The target is a Crinkler effector protein N-terminal domain-containing protein from Glomeraceae.

Target sequence: MSTVGMPIRLWCLVRGCSSAFKVVIGDGNDIDDLKEAISNKLPNDVKAIQLVLWRVNIDQSQIKATSIDDILNDEDKLEISGLTIGEAFPSIEGNNVRVIVEVPVFAEQPSASGK

Starting minibinder sequence: STEELDEKMYELWQQIYRKFKEKGKDPKLYQKIMQAYIQMRNYMEDDASEEERRELIEILRKLLALL

Folding the sequences together gives this model.
């Protein structure tokens, strides 16, 4: 995946984990590109198409104190493939977690392949 | 070089992760393995020396041999 537009640093957190990681992505890239960038930070058998992403804004010092399941809204799910990073995240400052990543290993449906 | 050491570390982690996934369908165990992977990746990207990388690789080899 090529960087399109201005590079930005997005801090991501896998749902159920307490350690965030960063990805660098262009503000002209789209959500599918973001999933690919995230998958490159995860074990090799986690595929980009399997990831479910939510938009959040969590101070990293508050990760352990935050019940992530309580703050996820369906309205913040990043499902629109053509949505650009700049459109999804119009202002990013600091190192707050902006993306929650669901890894589908907890769904043991061998025939179901979801976004 | 540090790039070669990092590639070896990630290859070993991939094998360990797969073995834990095969053994445990327990979501709590999987979450802890994923967290450890991310923490080690962050550590390697941030501050680890070549000596620390070699030490980590050796620990991962021993863990994999036990699985």
């Amino acid at each position: 995946m090529s960087t399109v537009g201005m590079p930005i640093r997005l801090w991501c957190l896998v749902r159920g984990c307490s350690s965030a990681f960063k990805v660098v992505i262009g503000d002209g890239n789209d959500i599918d590109d973001l999933k690919e960038a995230i998958s490159n930070k995860l074990p090799n058998d986690v595929k980009a198409i399997q990831l479910v992403l939510w938009r959040v804004n969590i101070d990293q010092s508050q990760i352990k104190a935050t019940s992530i399941d309580d703050i996820l809204n369906d309205e913040d799910k990043l499902e629109i493939s053509g949505l650009t990073i700049g459109e999804a995240f119009p202002s990013i400052e600091g190192n707050n977690v902006r993306v929650i990543v669901e890894v589908p290993v907890f769904a043991e449906q061998p025939s179901a392949s979801g976004k | 070089s540090t790039e070669e050491l990092d590639e070896k570390m990630y290859e070993l982690w991939q094998q360990i992760y797969r073995k834990f996934k095969e053994k445990g369908k327990d979501p709590k165990l999987y979450q802890k393995i994923m967290q450890a992977y991310i923490q080690m990746r962050n550590y390697m990207e941030d501050d680890a020396s070549e000596e620390e990388r070699r030490e980590l690789i050796e620990i991962l080899r021993k863990l994999l041999a036990l699985l």

All structures and binding outcomes described here are computational predictions rather than measurements.

The mutation Q14->E, in helix 1 of the binder, is expected to enhance affinity greatly. Q14 lies against target P43 and N44 and hydrogen-bonds to the N44 backbone, whereas glutamate makes no lasting contact. The gain may come from rearrangement: although some contacts lapse, binder W13, Y30 and D46 now engage target P43, V103 and K22, respectively. This mutant becomes the parent sequence.

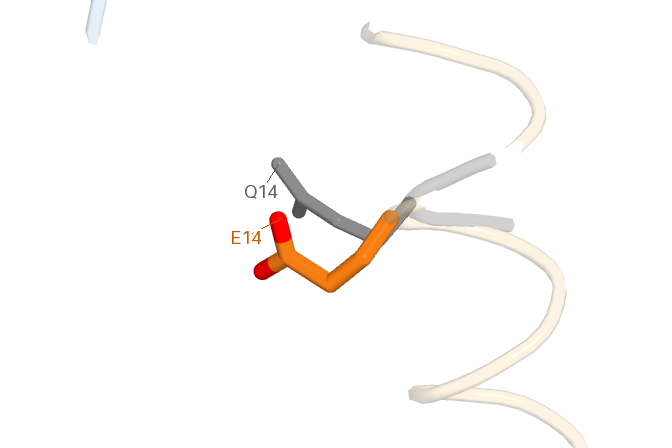
Q14->E, with the old side chain in gray overlaid on the new in orange; target residues, blue elsewhere, are too distant to appear. These views use one predicted model apiece and draw its polar contacts as dashes; the text goes by what most predictions agree on, which may be fewer bonds.

Together, K25->L, Q35->E and N42->D are predicted to be strongly deleterious. No reliable binding mode emerges. Binder K25, in a loop, only grazes the target, but Q35 and N42 in helix 2 hydrogen-bond to the backbone of target S18 and A20. Carboxylates cannot replace amides as hydrogen-bond donors, which may contribute.

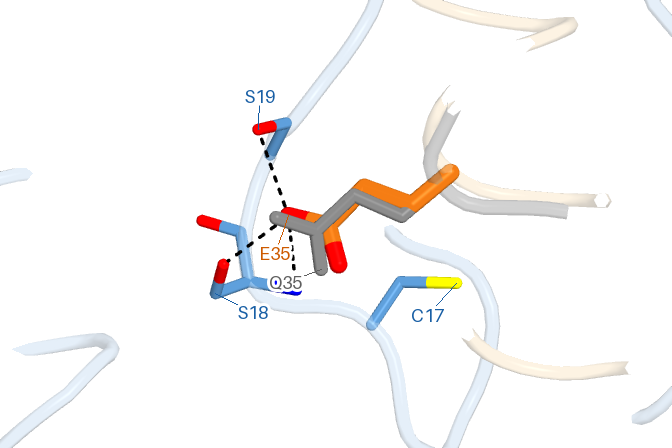
Q35->E beside target C17, S18 and S19.

The combination W13->V, Q35->L and I38->M is expected to reduce affinity sharply. The binder again cannot be placed with confidence. Leucine cannot form the hydrogen bonds of Q35, valine offers target P43 less surface, and methionine may fit poorly where I38 meets target V14, S19, F21 and L42. These effects cannot be separated.

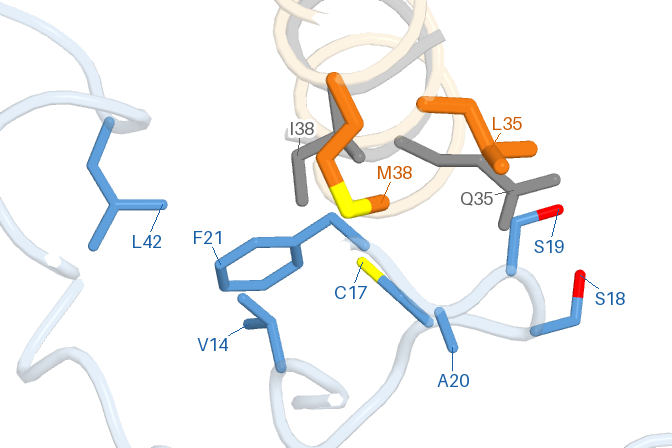
I38->M and Q35->L with target V14, C17 to F21, and L42.

R41->G, in helix 2, is predicted to be neutral. A hydrogen bond to the backbone of target N40 disappears, while binder Y37 gains contact with target K41. The arginine appears dispensable, but the parent sequence stays unchanged.

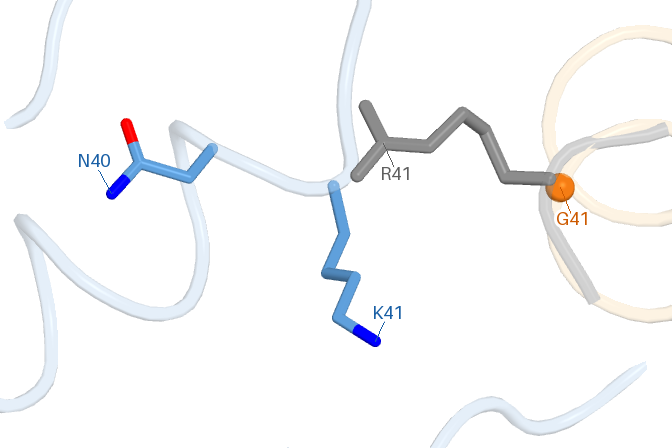
R41->G near target N40 and K41.

A mutant carrying W13->I, Q31->S and R41->W is predicted to be highly deleterious. The binder adopts a different pose, with these positions leaving target P43, G16 and N40. I13 instead meets target M6 and P7, and W41 meets target V24. Which mutation drives the displacement is unclear.

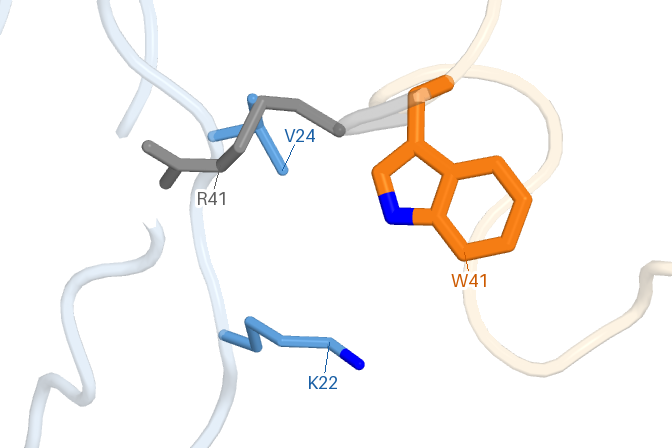
R41->W with target K22 and V24, the old binder superposed on the new pose.

Q35->N is expected to enhance affinity. The shorter amide preserves packing against target C17 and hydrogen-bonds to the backbone of both S18 and S19, as well as the S19 side chain. Its reach seems better matched to this target loop. Binder K21 also recovers a salt bridge to target D45, though binder Y30 loses a hydrogen bond. The mutation is carried forward.

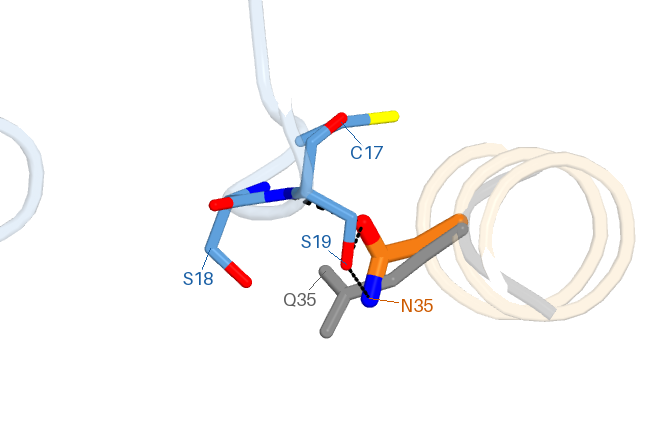
Q35->N alongside target C17, S18 and S19.

P27->E, at the start of helix 2, is predicted to be strongly deleterious. Proline rests against target V105, while glutamate only brushes V105 and F106, perhaps a poor match for this nonpolar patch. Binder W13 and D46 also lose their contacts with target P43 and K22, so the cost may not be purely local.

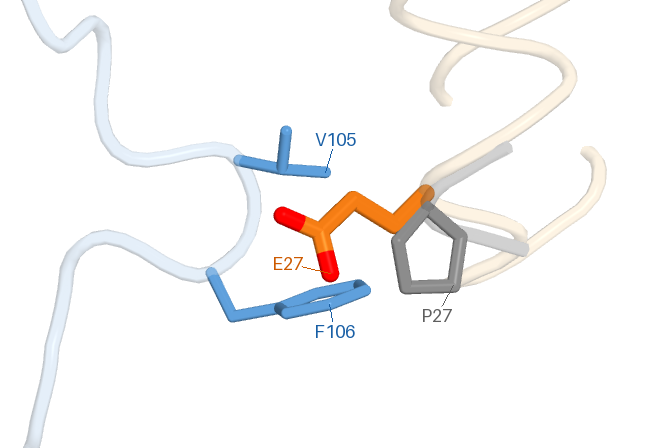
P27->E beside target V105 and F106.

Midway along helix 2, Y37->H is expected to reduce affinity substantially. Histidine still touches target L42 and P43 and adds a hydrogen bond to the K41 backbone, but binder W13, K25 and Y30 each lose packing. The larger tyrosine ring may help seat the binder as a whole.

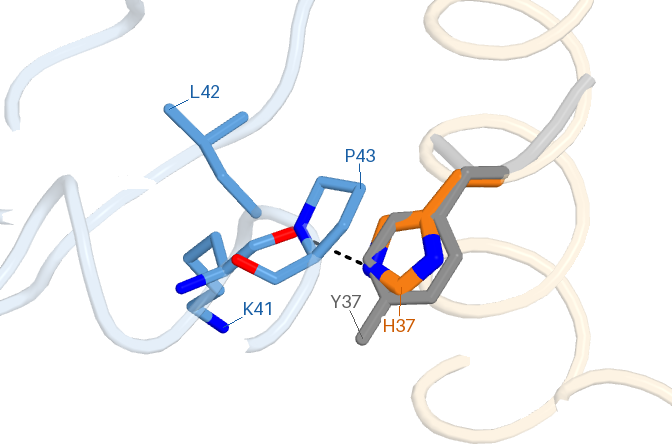
Y37->H with target K41, L42 and P43.

The charge reversal E45->R, in helix 2, is predicted to be highly deleterious. It removes a salt bridge to target K41 and puts a positive charge near target K22. The salt bridges of binder K21 and D46 are lost too. The two target lysines probably favor acidic partners.

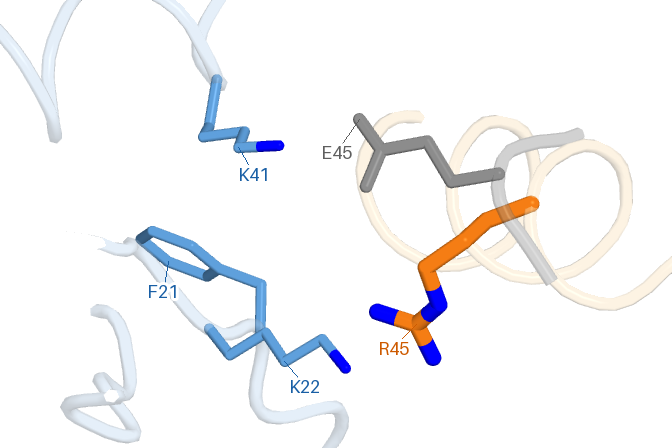
E45->R near target F21, K22 and K41.

In helix 1, K21->L is expected to reduce affinity. Lysine pairs with target D45, whereas leucine finds no stable partner. With no other contact changing, the missing salt bridge is the likely cause.

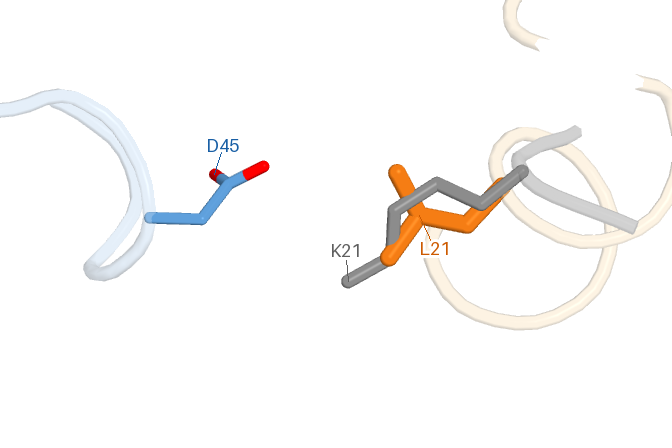
K21->L opposite target D45.

Y17->K, in the same helix, is predicted to be deleterious. Tyrosine lies against target P43 and D45 and hydrogen-bonds to the latter. Lysine holds neither, and the neighboring salt bridge from binder K21 is lost. A complementary charge apparently cannot replace the ring and its hydroxyl.

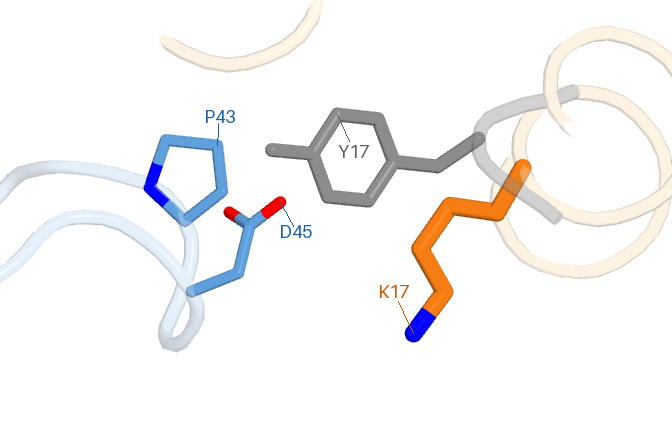
Y17->K beside target P43 and D45.

Combining Y37->F, Q39->T and D46->V in helix 2 is expected to reduce affinity. Phenylalanine keeps contact with target L42 and P43, and threonine hydrogen-bonds to target S19, but valine forfeits the salt bridge to target K22. That loss, with the lapse of polar contacts from binder K21 and R41, is a plausible cause, though no mutation is tested alone.

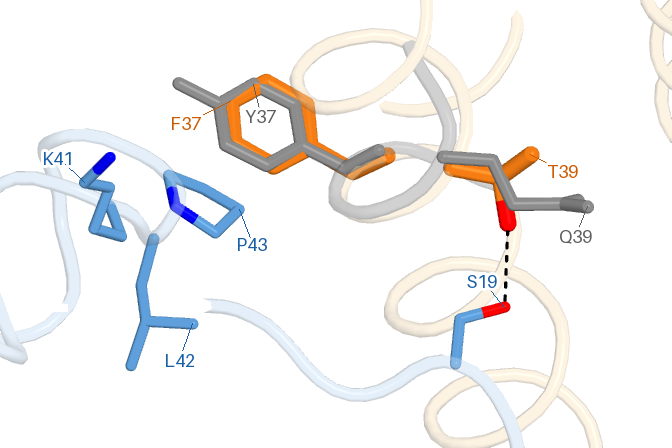
Y37->F and Q39->T with target S19, K41, L42 and P43.

K25->T, P27->E and I59->T are jointly predicted to be beneficial, and all enter the parent sequence. Binder T25 and E27 preserve packing against target F106 and V105, respectively, while position 59 in helix 3 stays out of contact. The contacts do not explain the gain. Since P27->E fares badly alone, its effect appears to depend on the accompanying mutations.

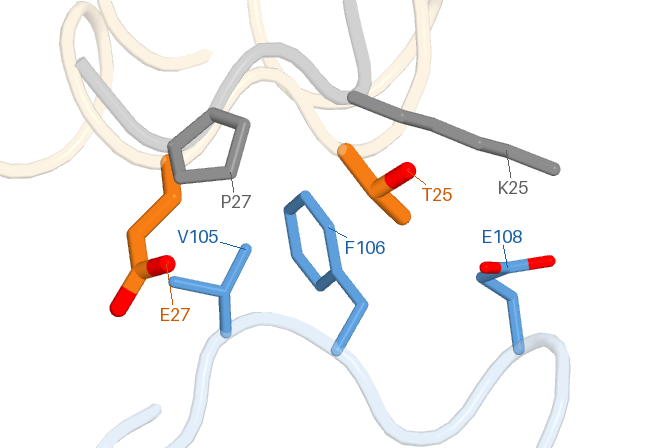
K25->T and P27->E near target V105, F106 and E108.

R41->N is expected to leave affinity essentially unchanged and is not retained. Asparagine gives up the hydrogen bond to the backbone of target N40, but also removes a positive charge from beside target K41. The two effects may cancel.

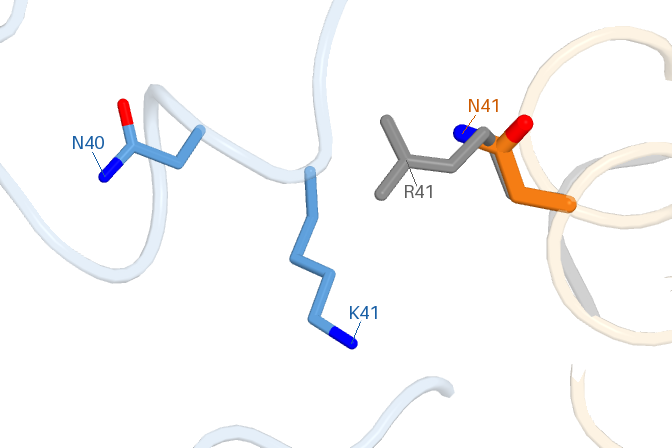
R41->N beside target N40 and K41.

The mutant with E11->S, Q31->Y and M34->I is expected to enhance affinity and becomes the parent sequence. Where Q31 in helix 2 touches only target G16, tyrosine spreads across V14, G16, C17 and V105 and hydrogen-bonds to the V103 backbone. Binder I34 retains contact with target C17 and P43 but not V14, and position 11 remains outside the interface. The aromatic ring is a plausible contributor, although its effect is not isolated.

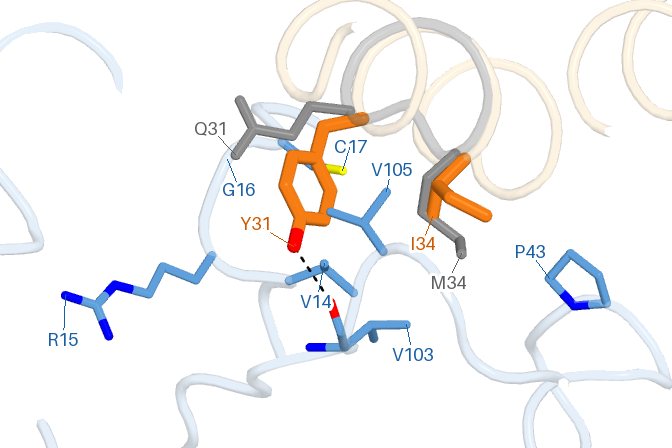
Q31->Y and M34->I among target V14 to C17, P43, V103 and V105.

Y17->W, I34->K and E45->S together are predicted to be severely deleterious. The modelled complex has no dependable arrangement. Lysine would put a charge against nonpolar target C17 and P43, serine cannot form the salt bridge to target K41, and tryptophan lacks the hydroxyl that bonds to target D45. Any of these could contribute.

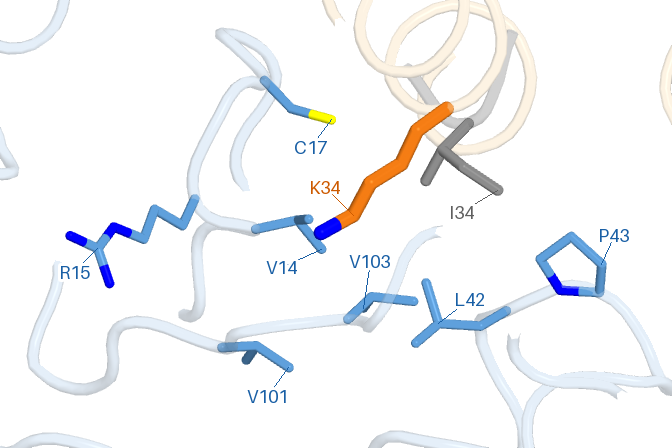
I34->K superposed on the parent pose, with target residues including V14, C17, L42 and P43.

K62->R, in helix 3, is predicted to be neutral and is not adopted. The charge is conserved, and neither side chain makes a persistent contact with the target.

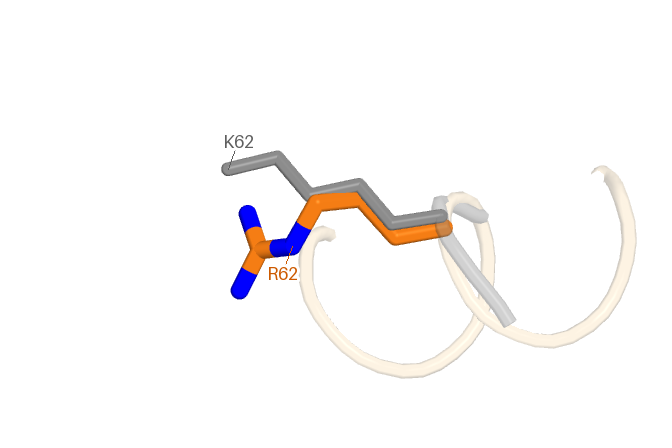
K62->R, with no target residue near enough to show.

Introducing K19->R, R41->N and M44->I is expected to have little effect on affinity, so the parent sequence stands. Binder positions 19 and 44 have no stable target partner before or after. Position 41 trades a backbone hydrogen bond with target N40 for one with K41, consistent with its earlier tolerance.

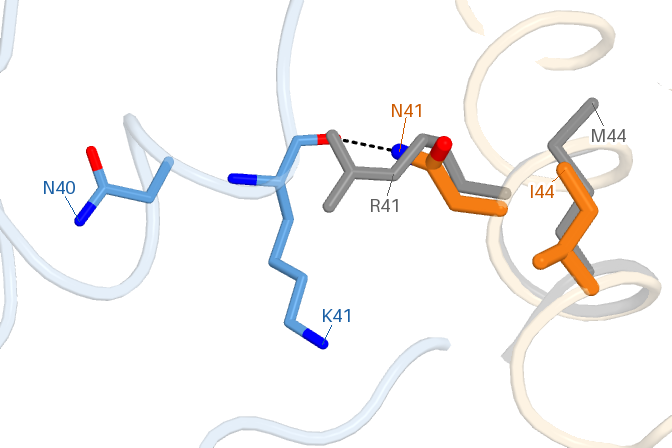
R41->N and M44->I with target N40 and K41.

The best design overall carries E11->S, Q14->E, K25->T, P27->E, Q31->Y, M34->I, Q35->N and I59->T. Its interface is modelled with confidence, and its predicted binding is far better than that of the starting design.

Final sequence: STEELDEKMYSLWEQIYRKFKEKGTDEKLYYKIINAYIQMRNYMEDDASEEERRELIETLRKLLALL

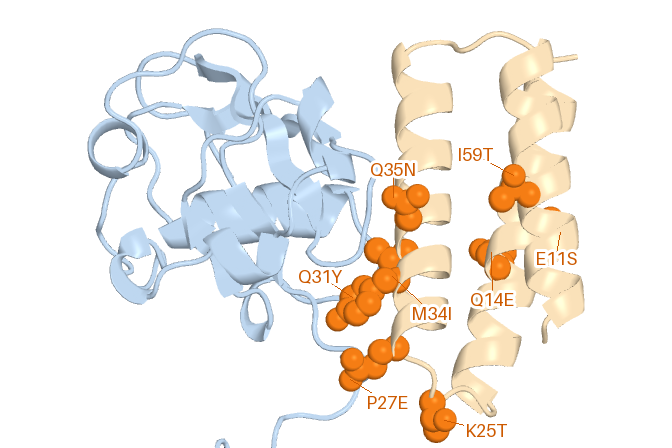
The final complex, with the target in pale blue, the binder in pale orange and the mutated side chains as orange spheres.

Against this target, the predictions favor a binder whose helix 2 presents a nonpolar and aromatic face. Binder Y30, Y31, I34, Y37 and I38 cover target V14, C17, F21, L42, P43, V103 and V105, supported from helix 1 by W13 and Y17 around target P43. Tyrosine is preferred over lysine at position 17 and over histidine at 37. Short, neutral amides at 35 and 42 suit the backbone of the target loop from S18 to A20. Complementary charges complete the interface, with binder K21 opposite target D45, and binder E45 and D46 opposite target K41 and K22. Glutamate is favored over glutamine at 14, apparently indirectly.

Binder position 41 tolerates glycine or asparagine, while glutamate at 27 is acceptable only in some sequence contexts. The predictions disfavor removing or reversing the salt bridges and, less certainly because the mutations come in combination, placing a charge at 34, shrinking W13, or giving up the amides at 35 and 42.